Design review of a minibinder against a DUF1858 protein

The target is a bacterial DUF1858 domain-containing protein.

Target sequence: MSQNAPACIDSRMTVLDIVSCHRATEAVFKAWDRRAGACICCQALFDPLWQVADRYGLDLDRLVAELNAAARLPGAPERADGSGIPIDPRPREKQHGCK

Starting binder, the first reference: PSIEEVARLLRSNPKLGPIRAAIMNRALGYPPDVPPELISDEELIEALREIAAEGKYEKVARLVASYN

Predicted structure:
Amino acid sequence: MSQNAPACIDSRMTVLDIVSCHRATEAVFKAWDRRAGACICCQALFDPLWQVADRYGLDLDRLVAELNAAARLPGAPERADGSGIPIDPRPREKQHGCK
Amino acid sequence: PSIEEVARLLRSNPKLGPIRAAIMNRALGYPPDVPPELISDEELIEALREIAAEGKYEKVARLVASYN
Repeated sequence: MSQNAPACIDSRMTVLDIVSCHRATEAVFKAWDRRAGACICCQALFDPLWQVADRYGLDLDRLVAELNAAARLPGAPERADGSGIPIDPRPREKQHGCK
Repeated sequence: PSIEEVARLLRSNPKLGPIRAAIMNRALGYPPDVPPELISDEELIEALREIAAEGKYEKVARLVASYN
């Protein structure tokens, strides 16, 4: 079992840290732009999340939770790169042979 | 990727407008609403050099390239 723990996004990471490592989190920031009344990626790319939440009056705990949920999705974007057959993202077994 | 290649991507891909605005704001203090036609190629390259001096170029370049 790998110690590649699920992505642990916390409030000290910058927006850049998060989206550069987990492209799927960009959509979370876009959805939150409405709550912020501003483009978070335009204005706060280099700022830590706690500063973002403070600046725009956002619920930091919810934002962190949604970012972590998005970052945990394997294959990042909703679709794999279009092949649709990624490197077996599901546990084959439990097992393929028994089911 | 070279700084010049990243600058070209930032200019040519409209989806990167927000990222370009953030880079210019961080590196050179431009407000985020500066029209992109007022940002010269030289200023964009200068901004990327400042980002690199802060040690953030690799993450920025990776992000920009991912929009391909």

All structures and binding effects here are computed, and none has been checked by experiment.

The first variant puts arginine in place of the binder's Ile3, a helix 1 residue with no lasting target contact. Predicted affinity is essentially unchanged, and the reference stays. Arginine makes no stable contact either.

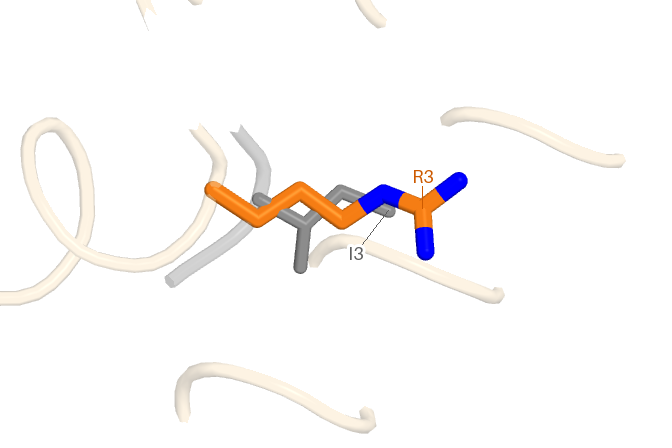
Arginine (orange) in place of Ile3 (gray), with no target residue (blue in other close-ups) near enough to draw. Dashes in these pictures mark polar contacts in a single prediction; the description keeps to bonds found in a majority of the models.

Lysine in place of Ala22 (helix 2) comes with leucine in place of Val60 (helix 4). Ala22 rests against target Cys42 and Leu45, sharing a backbone hydrogen bond with Cys42, while Val60 touches target Leu16 and Phe46. Computed binding goes down. Lysine adds contacts with target Gln43 and Phe46 but loses the Cys42 bond, and leucine loses Phe46. Binder Pro32 and Tyr67 also lose packing, suggesting that the added bulk disturbs the fit.

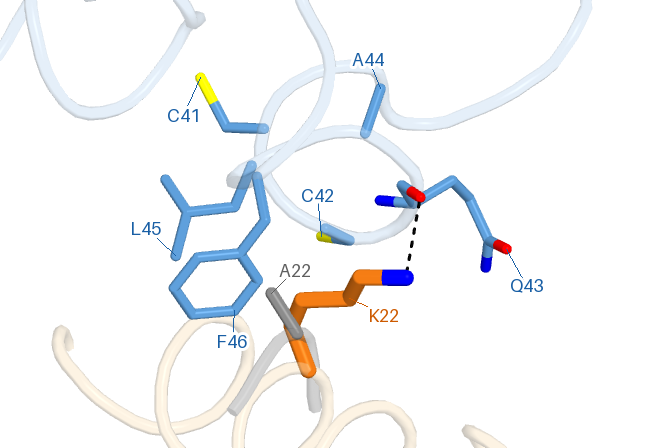
Lysine in place of Ala22, beside target Cys41 through Phe46.

Next come aspartate in place of Arg26 (helix 2) and asparagine in place of Lys56 (helix 4), where both original residues touch target Phe46. The prediction is about level, so neither is kept. Both replacements still touch Phe46, asparagine adds target Leu16, and binder Arg62 hydrogen-bonds to the backbone of target Ser20, without evident net benefit.

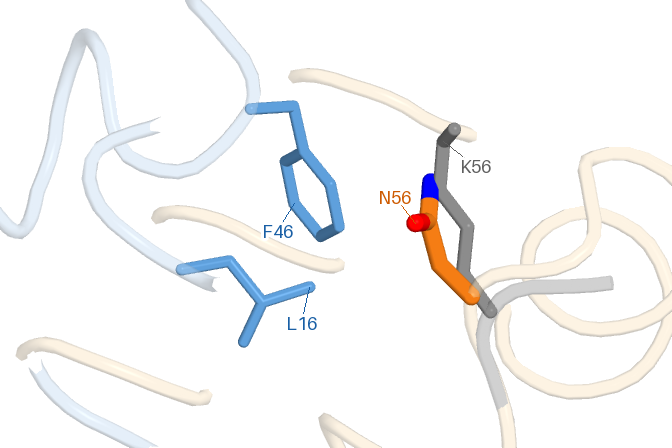
Asparagine in place of Lys56, with target Leu16 and Phe46.

Methionine in place of Ala22, against target Cys42 and Leu45, is paired with aspartate in place of Asn25, which grazes target Gln43 from helix 2. The variant comes out behind in the prediction. It cannot be placed reliably on the target, so crowding by methionine is only a possible explanation.

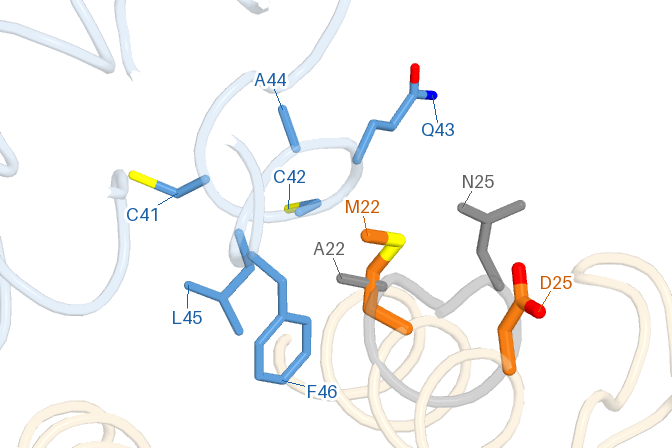
Methionine and aspartate in place of Ala22 and Asn25, near target Cys41 through Phe46.

Aspartate in place of Asn25 returns with glutamine in place of Pro32, a loop residue lying against target Gln43. Computed binding holds about steady, and the reference stands. Aspartate makes no lasting contact, while glutamine touches target Cys42 and Gln43 and hydrogen-bonds to the Cys42 backbone. Binder Ala22 loses its own bond there, so gain and loss may cancel.

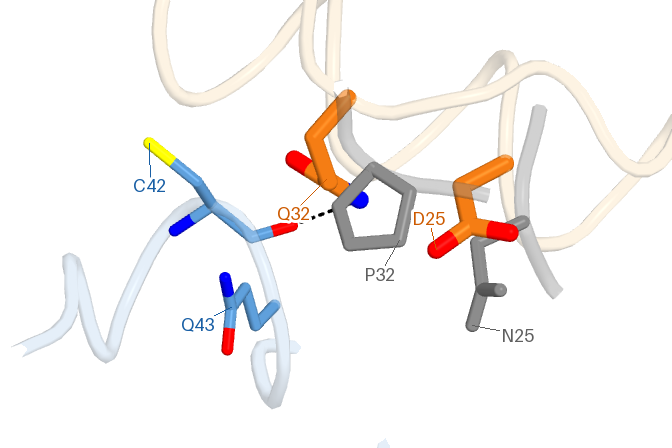
Glutamine and aspartate in place of Pro32 and Asn25, with target Cys42 and Gln43.

Leucine goes in place of Arg26, which touches target Phe46, and lysine in place of Ser66, which hydrogen-bonds to target Arg23 from helix 4. Predicted affinity falls sharply. No dependable binding arrangement emerges. Repulsion between lysine and Arg23 is plausible, but the two substitutions cannot be separated.

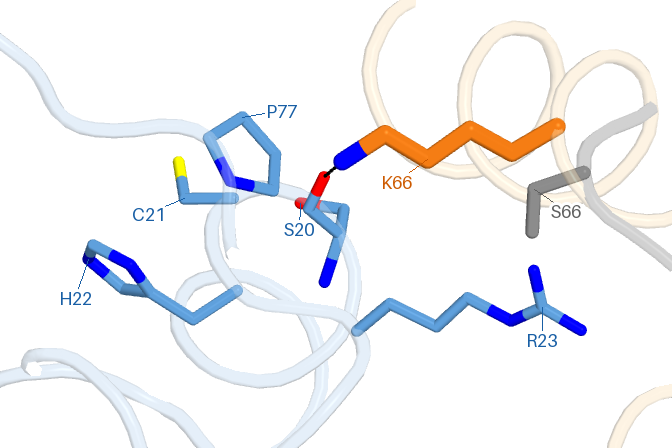
Lysine in place of Ser66, near target Ser20 through Arg23 and Pro77.

Tryptophan in place of Arg26, again at target Phe46, accompanies lysine in place of Leu63, which covers target Leu16, Val19 and Ser20 from helix 4. This variant is predicted to bind worse. Its position on the target is uncertain; a charge on a largely nonpolar patch could be costly, as could tryptophan's bulk.

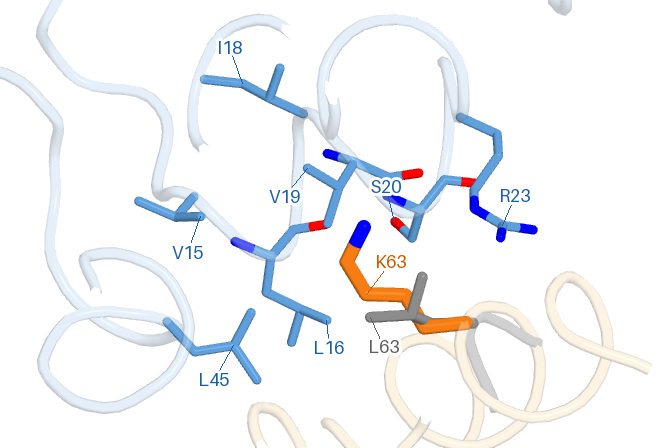
Lysine in place of Leu63, overlaid on the reference pose near target Leu16, Val19, Ser20 and Leu45.

Phenylalanine in place of Leu63 alters that same contact with target Leu16, Val19 and Ser20. Predicted affinity scarcely moves, and leucine stays. The ring touches the same residues, although binder Val60 loses Leu16. The site appears to tolerate a larger hydrophobic group without rewarding it.

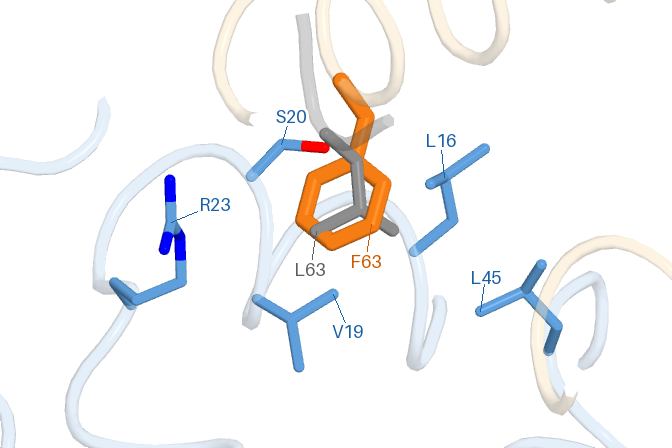
Phenylalanine in place of Leu63, among target Leu16, Val19, Ser20, Arg23 and Leu45.

Lysine in place of Arg26 retains a positive charge beside target Phe46. The modelled interface is about as good as before, and the reference is unchanged. Lysine also lies against the ring, suggesting that this contact does not need arginine's guanidinium group.

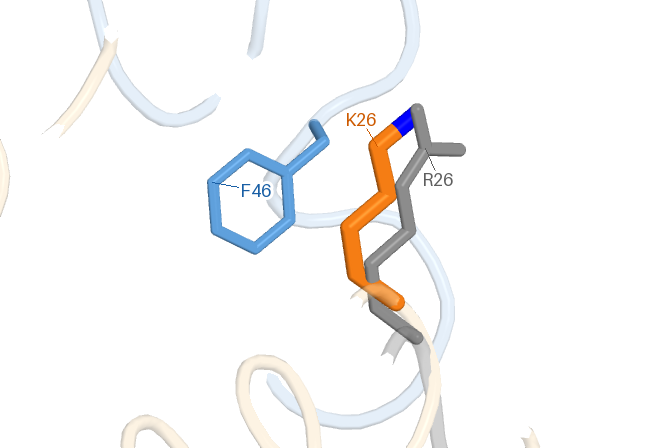
Lysine in place of Arg26, beside target Phe46.

Valine in place of Ile23, which brushes target Phe46 from helix 2, comes with glutamine in place of Asn68, the terminal residue, which has no stable target contact. Predicted affinity rises, and this variant becomes the reference. Valine still only brushes Phe46, glutamine remains free, and binder Ala22 loses its backbone bond to target Cys42. These contacts do not explain the gain.

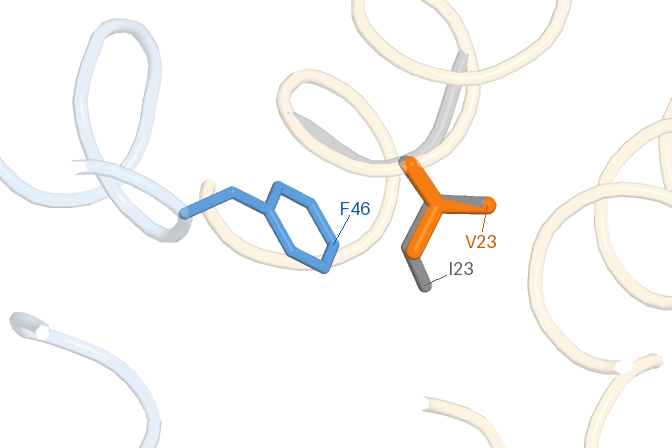
Valine in place of Ile23 near target Phe46, with the earlier binder overlaid on the new pose.

Arginine in place of Glu50, a helix 3 residue without lasting target contact, is combined with asparagine in place of Lys56, which touches target Phe46. The modelled interface improves, and both substitutions are carried forward. Asparagine touches target Leu16 as well as Phe46, while arginine finds no steady partner. The same asparagine brought no gain alongside aspartate at binder position 26, so it cannot be credited alone.

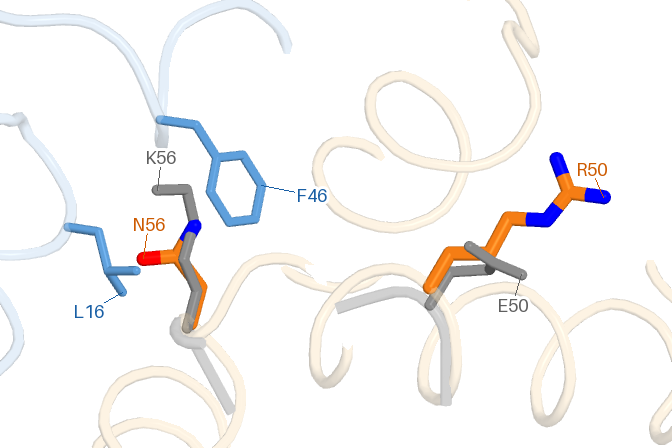
Asparagine and arginine in place of Lys56 and Glu50, with target Leu16 and Phe46.

Glutamate goes in place of both Lys59 and Tyr67 on helix 4. Lys59 touches target Leu16 and forms a salt bridge with Asp17; Tyr67 lies against target Arg23 and hydrogen-bonds to Glu26. Computed binding goes down steeply. Binder Glu59 touches target Leu16 and Ser20 but sits near Asp17, and binder Glu67 is close to target Glu26. Exchanging favorable pairings for like-charge repulsion probably explains the loss.

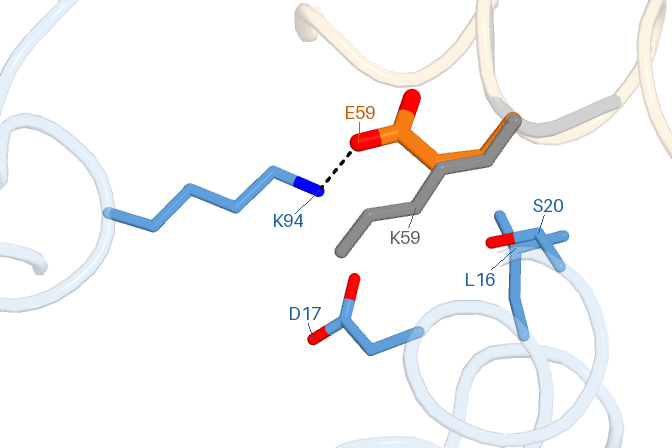
Glutamate in place of Lys59 near target Leu16, Asp17, Ser20 and Lys94, with the earlier binder overlaid on the new pose.

Glutamine in place of Ala22, next to target Cys42 and Leu45, joins methionine in place of Leu63, which in this reference touches target Val19 and Ser20. The pair comes out far behind in the prediction. Glutamine hydrogen-bonds to the target backbone at Cys42, Ala44 and Leu45, but the binder shifts and methionine meets Leu45 instead. Although binder Arg62 gains a bond to target Ser20, binder Pro32, Asn56 and Ser66 lose contacts with target Gln43, Phe46 and Arg23, respectively. The new bonds apparently cannot offset the displacement.

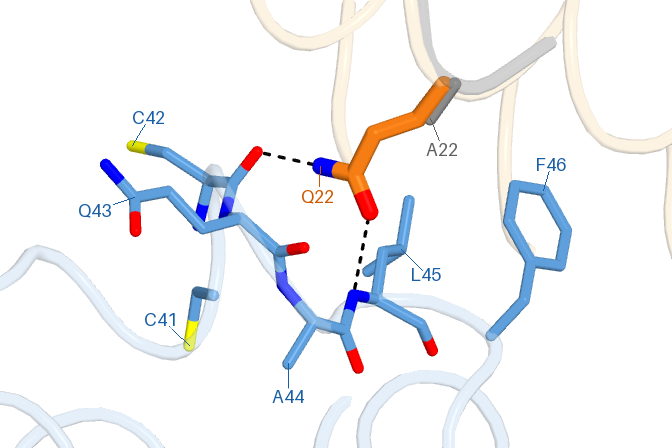
Glutamine in place of Ala22 beside target Cys41 through Phe46, with the earlier binder overlaid on the new pose.

Isoleucine in place of Ala22, at target Cys42 and Leu45, is tried with arginine in place of Tyr67, the partner of target Arg23 and Glu26. The modelled interface deteriorates markedly. Isoleucine adds target Phe46, while arginine only grazes target Cys39, Cys41 and Cys42. Binder Leu63 trades target Val19 for Leu45, and binder Pro32 and Ser66 again lose contacts. Crowding by the branched side chain, loss of the tyrosine, or both may be responsible.

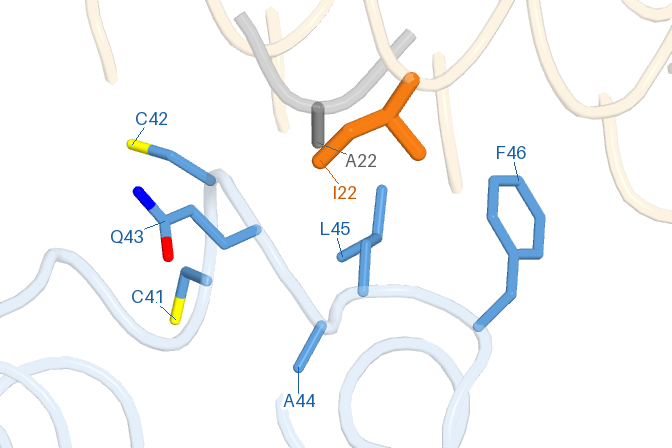
Isoleucine in place of Ala22, beside target Cys41 through Phe46.

Valine in place of Ile45 shortens a helix 3 side chain with no stable target contact. Computed binding is much the same, so isoleucine remains. Valine also stays out of the interface, which probably accounts for the lack of effect.

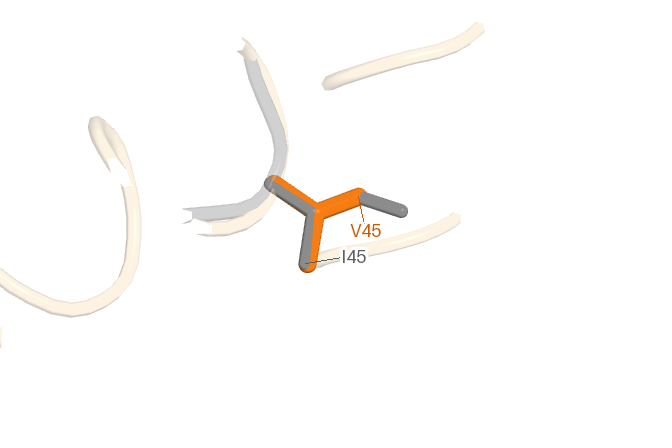
Valine in place of Ile45, with the earlier binder overlaid on the new pose and no target residue near enough to draw.

Phenylalanine in place of Tyr57 removes a hydroxyl from a helix 4 residue lacking steady target contact. The variant is predicted to bind better and becomes the reference. Phenylalanine has no lasting target partner either, so the contacts offer no explanation; altered packing within the binder is one possibility.

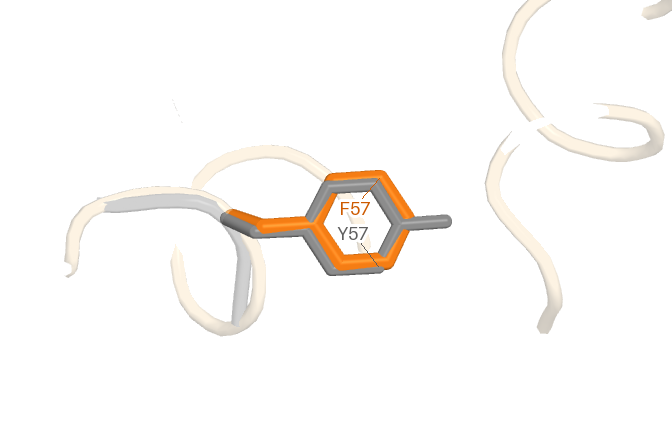
Phenylalanine in place of Tyr57, with the earlier binder overlaid on the new pose and no target residue in view.

The best design overall carries Val23, Arg50, Asn56, Phe57 and Gln68. It is predicted to bind far better than the starting binder, and its interface is modelled with confidence.

Final sequence: PSIEEVARLLRSNPKLGPIRAAVMNRALGYPPDVPPELISDEELIEALRRIAAEGNFEKVARLVASYQ

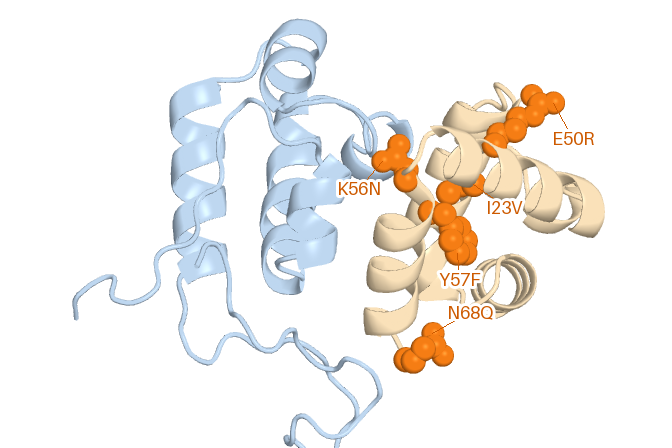
The final complex, with the target pale blue, the binder pale orange and the substituted side chains as orange spheres.

The predictions favor a binder that covers the target's nonpolar surface, mainly with helices 2 and 4. Binder Ala22 fits against target Cys42 and Leu45, with its backbone bond present in the final model, while binder Pro18 and Pro32 meet target Cys42 and Gln43. Binder Arg26, Ile51, Asn56 and Val60 surround target Phe46, the last two also reaching Leu16, and lysine serves about equally at position 26. Binder position 63 suits leucine or phenylalanine over target Val19 and Ser20.

Among polar contacts, the models favor a positive side chain at binder position 59 opposite target Asp17, Ser66 bonding to target Arg23, and Tyr67 bonding to target Glu26. They argue against enlarging binder Ala22, placing lysine at 63 or 66, and putting acids at 59 and 67, though each warning rests on paired substitutions. The predicted gains come from variants that retain these residues and change positions at the edge of the interface or outside it.